# Mutating a nanobody against MlaF, variant by variant

The target is the putative phospholipid import ATP-binding protein MlaF from unclassified Planctomycetota, possibly a single domain of it: MEETTKPQATTERPASGEAAPIIRFRGVHKSFGDKVILDGLDLDVPEGQTLVIMGPSGTGKSVTLRHVIGLMQPDQGQVEVWGKDVNQIARKELVALRKRIGYLFQDGALINWLNVGDNVALPLRENSKLDEAEIREKVEHKLELVHLPGIWDRMPGELSGGMRKRVGLARALITDAELILYDEPNAGLDPEMSGSINQLIAEIADTLGITSVVVTHLQSCVRVVADRVVLLEKGRLVVDLPRDEFLASKHPRVRSFLGDDPD

The starting binder is a 120-residue nanobody: QVQLQESGGGLVQAGGSLRLSCAASGSTLSDAVVGWYRQAPGKEREFVAGILPNGRTKYADSVKGRFTISRDNDTVYLQMNSLKPEDTAVYYCAAYWELQTSRDPGAQYWGQGTQVTVSS

Computed backbone of the complex, before any changes:
Amino acid sequence: MEETTKPQATTERPASGEAAPIIRFRGVHKSFGDKVILDGLDLDVPEGQTLVIMGPSGTGKSVTLRHVIGLMQPDQGQVEVWGKDVNQIARKELVALRKRIGYLFQDGALINWLNVGDNVALPLRENSKLDEAEIREKVEHKLELVHLPGIWDRMPGELSGGMRKRVGLARALITDAELILYDEPNAGLDPEMSGSINQLIAEIADTLGITSVVVTHLQSCVRVVADRVVLLEKGRLVVDLPRDEFLASKHPRVRSFLGDDPD
Amino acid sequence: QVQLQESGGGLVQAGGSLRLSCAASGSTLSDAVVGWYRQAPGKEREFVAGILPNGRTKYADSVKGRFTISRDNDTVYLQMNSLKPEDTAVYYCAAYWELQTSRDPGAQYWGQGTQVTVSS
């Protein structure tokens, strides 16, 4: 019944302006052995919006993000980013495309033996000819953006989980990314820290005009950050709705995932 | 799938030397941030030495002057000289690839570990 039956919204793209979608999945299949992860995924991410991908653990949310950066190749179908098929372009072109993408991995991925400043600086030291004074200035600016000024010399082990997430975000933004991918940004955070991170994600999207994709299972994240929400289940896109319509949806699969009362 | 494999551990007399190696299957360590860590029985895992893609290195104070980390294209080495009984531990390598420079970005990947035993 409600399998793929979110009626009008799944057959029509939202009117979000005239911009072509920045990310396009068309008929994407992906399996590992006999385990099907993506099963004919069609997905558009409009430029300048925050799209939230919801679904239970193990349903292909993170696999979907990995396809965007060309880390995985689909078994069938096509993934385009900025109009380029990320699985057909040369490695050098893929690396150049990735310089325009920030990715906040679920585990935080800070290098524990580097201080905060050196962690945030890492992409610049690997990808640019900037001198150390220029790098210092850029890093301090991004740390200020994530509300952590003055912590260059701190070590990751001295930080709360929320602070580590903010440092990871500063690192993801250091190359002035135009697209940010968040893989379960609230994982491991208590509710207060989780809410704080959600507000920061929304603030960055608004301030920088960055396109964002957030994978999460948390309704509280959706309420703060989303412009549009898709529900991914068993490798298929169940619904694709504007945030408020998603949260108020009577679709049985949405209710089962979110609970009884949308309020 | 990236997998890391350490080798070169074993039993050695105090004052001796060992050279550990770390290699990745399915990828290369030439553009990775690589760290060596160790864990002695009953103790927490601790940082030993690290190397960045640009060749910069860092060492824990307890091993400075005795251990040298290096990279030869696809393999990262830890040369351990003047070994002490206190260096006895399982040694792990871990690798991290930055998104913008590598095909295999993501969480830090860990090897299975290699035992180093220094007899007194």

The site on the target includes loop residues Ile111 and Trp113, a helical stretch carrying Leu122, Pro123 and Glu126, and the basic Arg91, Arg98 and Lys99. All structures and outcomes here come from computation, not experiment.

Numbering is sequential along each chain rather than by an antibody scheme, and residues belong to the binder unless assigned to the target. Each variant is built from and compared with the incumbent, the best design so far.

## 1. Positions 50, 53 and 99

The binder bearing glycine 50 to proline, proline 53 to methionine and leucine 99 to lysine is predicted to stick far worse than the starting design. Lys99 hydrogen-bonds to the target backbone but gives up leucine's packing on target Ile69. The pose shifts, and Val33, Leu52 and Lys58 leave target Trp113, a likely cost.

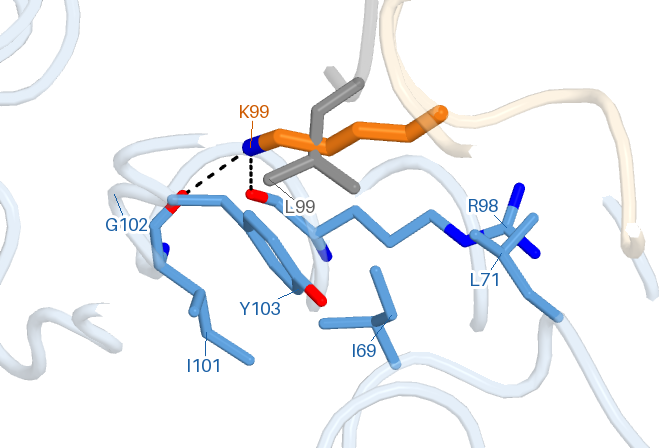
Leucine 99 to lysine, with the old side chain gray, the new one orange, and target residues including Ile69, Arg98 and Ile101 blue. In every panel, a dashed line is a polar contact in that particular model; the discussion ignores those that don't recur across predictions.

## 2. Positions 35, 100 and 102

Mutating glycine 35 to valine, glutamine 100 to valine and serine 102 to threonine is computed to be strongly affinity-reducing. Gln100 originally rests against target Lys99, and Gly35 grazes target Trp113. The variant cannot be placed reliably, so its contacts offer no explanation.

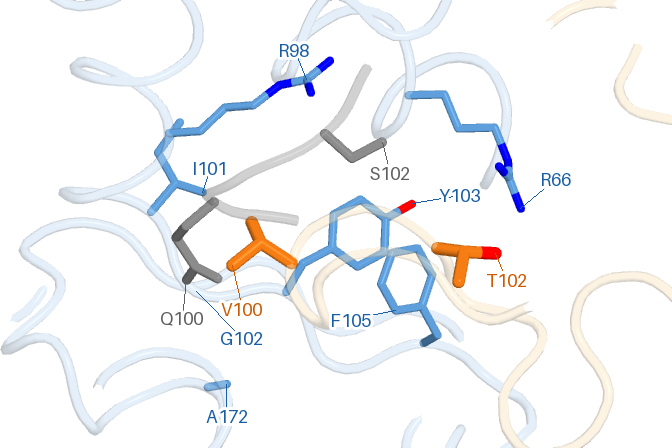
Glutamine 100 to valine and serine 102 to threonine, laid onto the earlier pose near target Arg98, Tyr103 and Phe105.

## 3. Positions 53, 54 and 98

With proline 53 to valine, asparagine 54 to aspartate and glutamate 98 to leucine, predicted binding is enhanced. Glu98 packs only on target Pro123, whereas Leu98 also reaches target Leu122 and Glu126, plausibly suiting this partly nonpolar, partly acidic patch. Arg56 gains a salt bridge to target Glu132, and Thr101 a hydrogen bond to target Glu126. All three mutations carry forward.

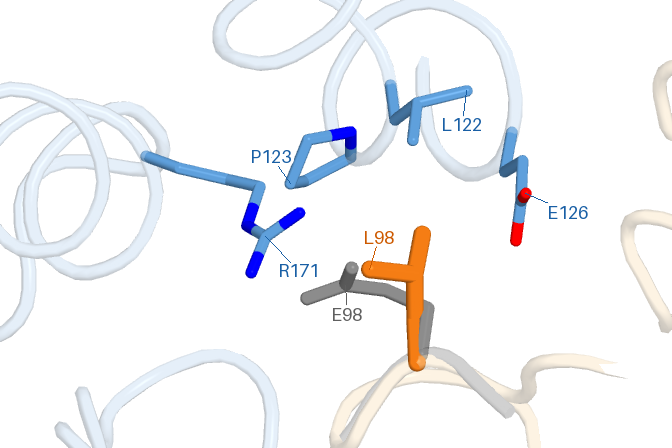
Glutamate 98 to leucine beside target Leu122, Pro123 and Glu126.

## 4. Positions 50, 52, 56 and 105

The variant with glycine 50 to aspartate, leucine 52 to phenylalanine, arginine 56 to threonine and proline 105 to lysine is expected to bind far worse. No dependable pose emerges. Threonine cannot keep the salt bridge to target Glu132, and larger residues at 50 and 52 may crowd target Trp113.

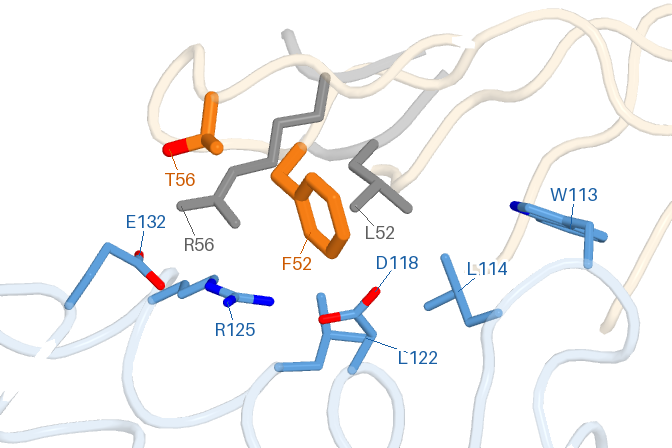
Leucine 52 to phenylalanine and arginine 56 to threonine, with target Trp113, Arg125 and Glu132.

## 5. Positions 34, 54 and 99

Together, valine 34 to methionine, aspartate 54 to isoleucine and leucine 99 to phenylalanine are modelled as affinity-reducing. Phe99 keeps leucine's partners and adds target Phe105, but Tyr37 loses its hydrogen bond and packing with target Trp113. That loss may outweigh the gains.

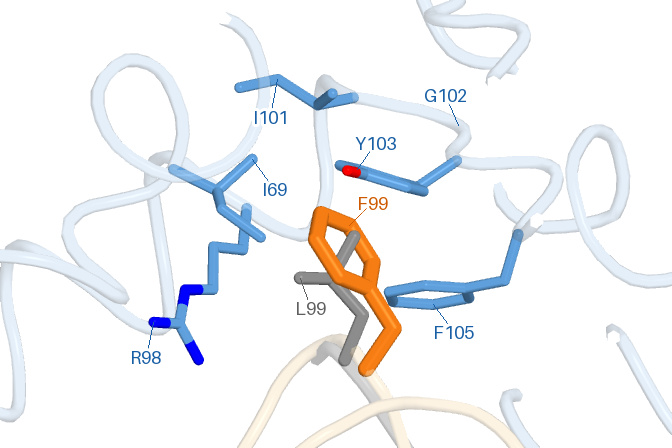
Leucine 99 to phenylalanine among target Ile69, Arg98, Tyr103 and Phe105.

## 6. Positions 31, 34 and 35

After aspartate 31 to leucine, valine 34 to threonine and glycine 35 to threonine, computed binding is roughly maintained. Thr35 packs against and hydrogen-bonds to target Trp113 while Tyr37 stops doing so, apparently an even trade. The incumbent stays.

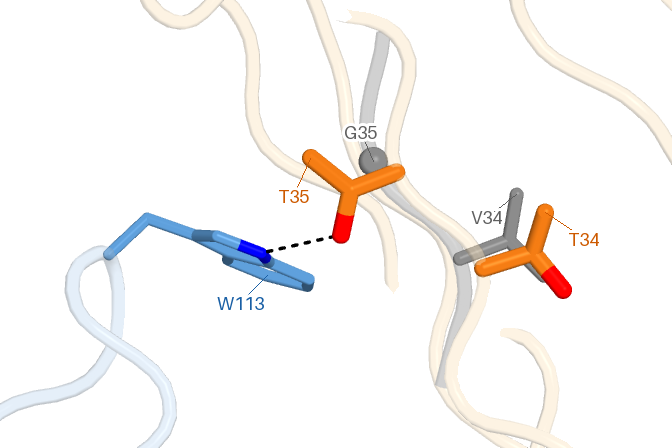
Glycine 35 to threonine and valine 34 to threonine near target Trp113.

## 7. Positions 50, 52, 98 and 106

A binder carrying glycine 50 to serine, leucine 52 to isoleucine, leucine 98 to threonine and glycine 106 to leucine is predicted to hold far less well. In a shifted pose, Ile52 no longer packs on target Trp113 and Leu114, and Thr98 loses target Pro123 and Glu126. Leu106 meets target Phe105, seemingly too little compensation.

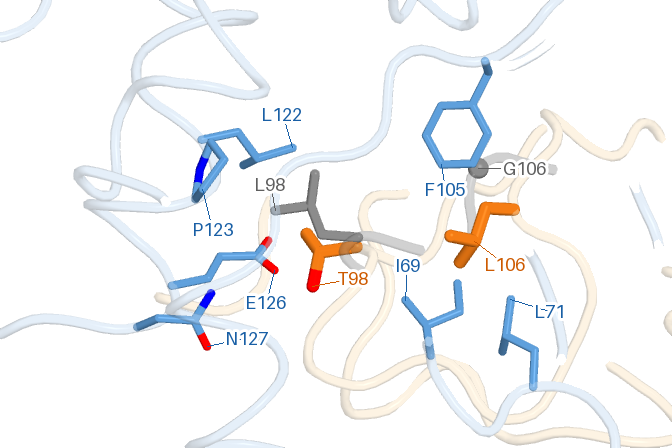
Leucine 98 to threonine and glycine 106 to leucine, with target Phe105, Leu122 and Pro123.

## 8. Positions 31, 96 and 101

The combination of aspartate 31 to asparagine, tyrosine 96 to phenylalanine and threonine 101 to serine is computed to be affinity-enhancing. Lacking a hydroxyl, Phe96 loses the hydrogen bond to target Arg171 but adds packing on target Ala109. Ser101 keeps the hydrogen bond to target Glu126, and Asn31 removes a negative charge near that acid, which may help. All three enter the incumbent.

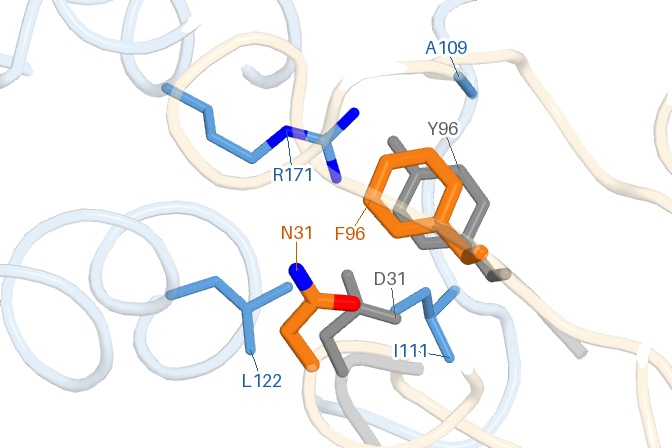
Tyrosine 96 to phenylalanine and aspartate 31 to asparagine, with target Ala109, Ile111 and Arg171.

## 9. Positions 96, 100 and 103

With phenylalanine 96 to tyrosine, glutamine 100 to serine and arginine 103 to aspartate, predicted binding is about unchanged. Tyr96 regains its hydrogen bond but packs less, and Asp103 forms a salt bridge with target Arg91. Ser100 exchanges packing on target Lys99 for a hydrogen bond to target Asn127. These trades seem to cancel, and none is kept.

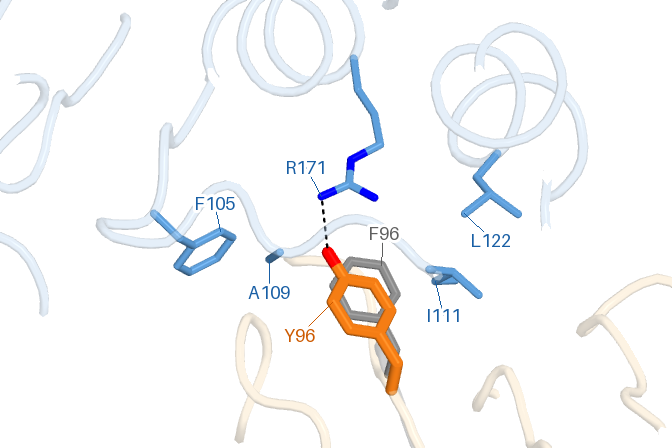
Phenylalanine 96 to tyrosine beside target Ala109, Ile111 and Arg171.

## 10. Positions 35, 53 and 104

The binder bearing glycine 35 to leucine, valine 53 to phenylalanine and aspartate 104 to leucine is expected to stick far worse. Leu35 gains packing on target Trp113 and Phe53 on target Leu122, but Val33 and Arg56 lose theirs on target Trp113 and Arg125, respectively. The added bulk may displace useful neighbours.

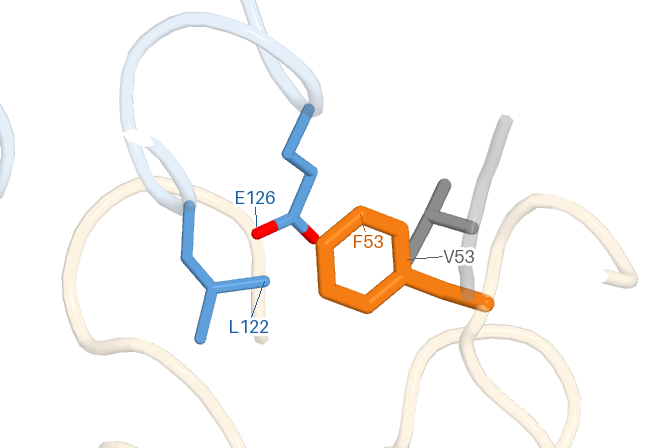
Valine 53 to phenylalanine beside target Leu122 and Glu126.

## 11. Positions 96, 103, 107 and 108

Mutating phenylalanine 96 to tyrosine, arginine 103 to aspartate, alanine 107 to lysine and glutamine 108 to leucine is predicted to be affinity-enhancing. Asp103 replaces a positive charge beside target Arg91 and Arg98 and forms salt bridges with both, while Pro105 settles on target Leu71 and Phe105. Variant 9 shares the first two mutations without a gain, so keeping Gln100 may matter, as may Lys107 and Leu108, though these two make no lasting contact. All four mutations carry forward.

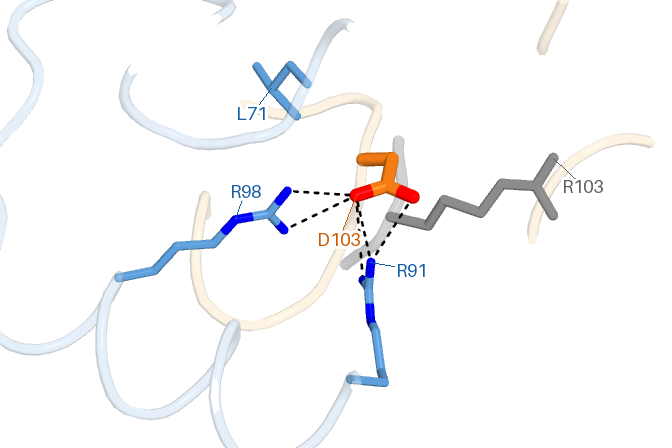
Arginine 103 to aspartate near target Leu71, Arg91 and Arg98, with the old binder laid onto the new pose.

## 12. Positions 51, 52, 54 and 103

With isoleucine 51 to valine, leucine 52 to valine, aspartate 54 to asparagine and aspartate 103 to tryptophan, modelled binding is reduced. Trp103 lies against target Arg91 but cannot form aspartate's salt bridges, and Arg56 loses its bridge to target Glu132. Val52 keeps leucine's partners, so lost charge pairing is the likelier cause.

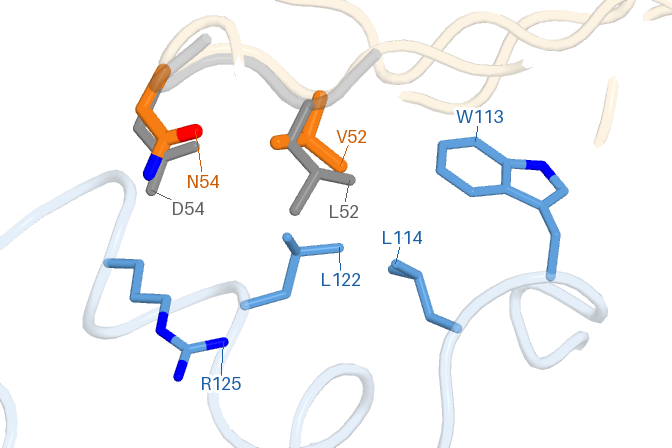
Leucine 52 to valine and aspartate 54 to asparagine near target Trp113, Leu114 and Arg125.

## 13. Positions 56, 98 and 103

The variant carrying arginine 56 to serine, leucine 98 to glutamate and aspartate 103 to arginine is predicted to bind far worse. The salt bridges from 56 and 103 vanish, and Glu98 packs less while bringing negative charge close to target Glu126. Each change probably worsens the electrostatic match.

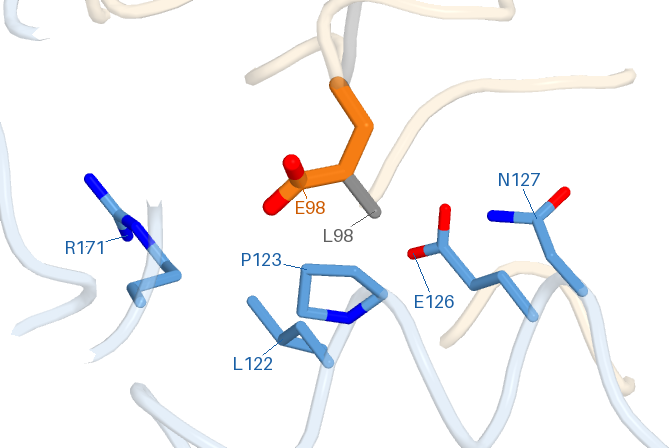
Leucine 98 to glutamate beside target Leu122, Pro123 and Glu126.

## 14. Positions 31, 96 and 99

Together, asparagine 31 to lysine, tyrosine 96 to methionine and leucine 99 to isoleucine are computed to be affinity-reducing. Met96 still touches target Ile111 but loses the hydrogen bond to target Arg171. Phe96 does well without that bond, so the aromatic ring may matter more. Ile99 also trades target Arg98 for target Tyr103.

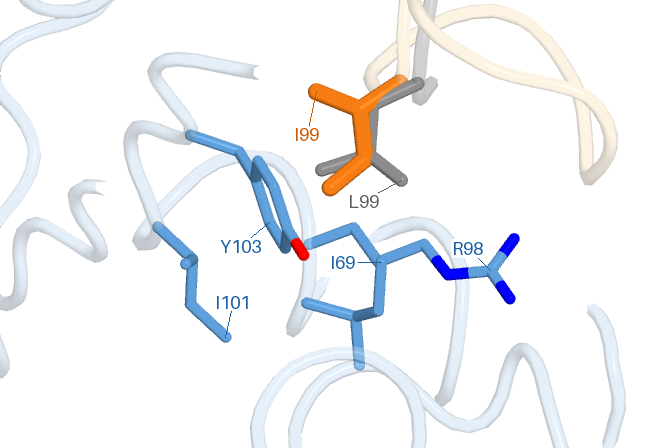
Leucine 99 to isoleucine among target Ile69, Arg98 and Tyr103.

## 15. Positions 56, 99, 100 and 103

After arginine 56 to isoleucine, leucine 99 to isoleucine, glutamine 100 to tyrosine and aspartate 103 to glutamate, expected binding is reduced. Tyr100 adds contacts with target Arg98 and Asn127, but the salt bridges from 56 and 103 disappear. Glu103 retains the charge, which suggests that side-chain length matters too.

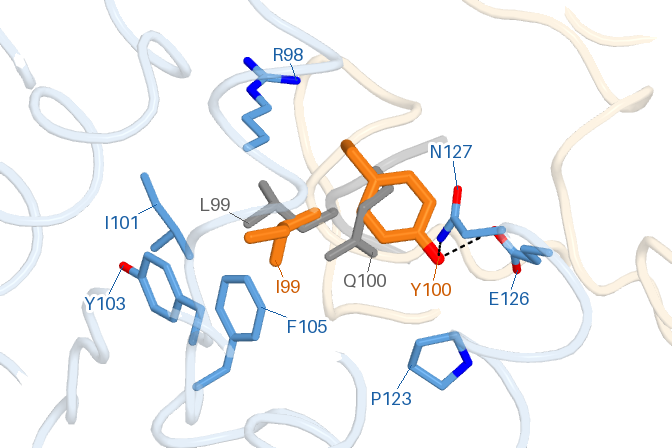
Glutamine 100 to tyrosine and leucine 99 to isoleucine, with target Arg98, Tyr103 and Asn127.

## 16. Positions 53, 98, 101 and 103

The binder bearing valine 53 to proline, leucine 98 to glutamate, serine 101 to threonine and aspartate 103 to arginine is predicted to stick worse. All four restore starting residues. Positions 98 and 101 let go of target Glu126 and position 103 loses its salt bridges, consistent with those contacts being useful.

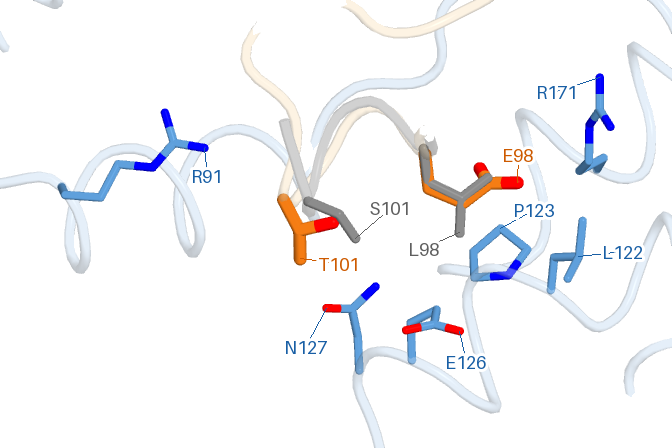
Leucine 98 to glutamate and serine 101 to threonine, with target Arg91, Pro123 and Glu126.

## 17. Positions 56, 98 and 99

Mutating arginine 56 to lysine, leucine 98 to alanine and leucine 99 to arginine is modelled as strongly affinity-reducing. Lys56 preserves the salt bridge, but Ala98 no longer reaches target Leu122, and Arg99 leaves target Ile69 for mostly polar contacts. The new hydrogen bonds apparently cannot replace the lost nonpolar packing.

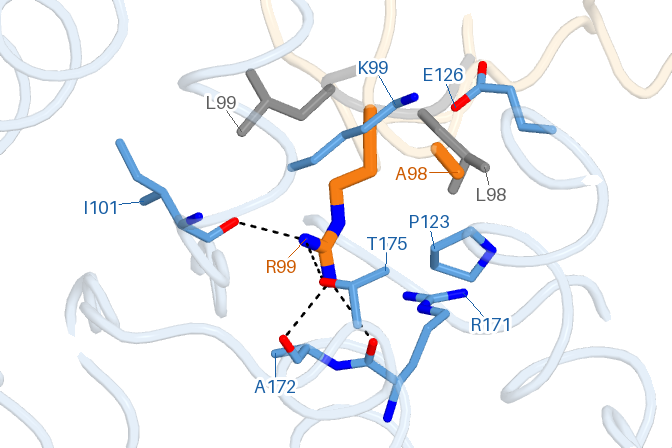
Leucine 99 to arginine and leucine 98 to alanine, with target Pro123, Glu126, Ala172 and Thr175.

## What this target wants from a binder

The best design overall is variant 11: QVQLQESGGGLVQAGGSLRLSCAASGSTLSNAVVGWYRQAPGKEREFVAGILVDGRTKYADSVKGRFTISRDNDTVYLQMNSLKPEDTAVYYCAAYWLLQSSDDPGKLYWGQGTQVTVSS

It differs from the start by Asn31, Val53, Asp54, Leu98, Ser101, Asp103, Lys107 and Leu108. Its interface is confidently modelled, and its predicted binding is far better than the starting design's.

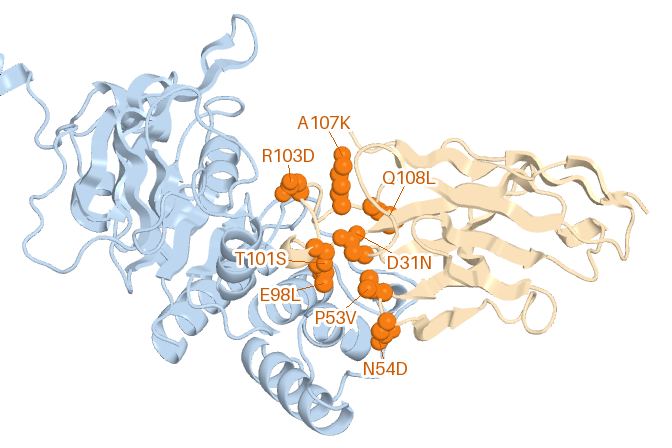
The final complex, with the target pale blue, the binder pale orange and side chains that differ from the start as orange spheres.

Because the mutations come in groups, preferences at single positions are inferences. The predictions favor surrounding target Trp113 with Val33, Leu52, Lys58 and the framework aromatics Tyr37 and Phe47. In CDR3, they favor an aromatic ring at 96 against target Ile111, leucine at 98 on target Leu122 and Pro123, and leucine at 99 by target Ile69.

Around this core, they favor matched polar partners: Arg56 for target Glu132, a small hydroxyl side chain at 101 for target Glu126, and Asp103 for target Arg91 and Arg98. They disfavor charged residues at 98 or 99, nonpolar bulk at 35 and replacing Gly50. New contacts seldom pay when they cost the existing hold on target Trp113 or the salt bridges.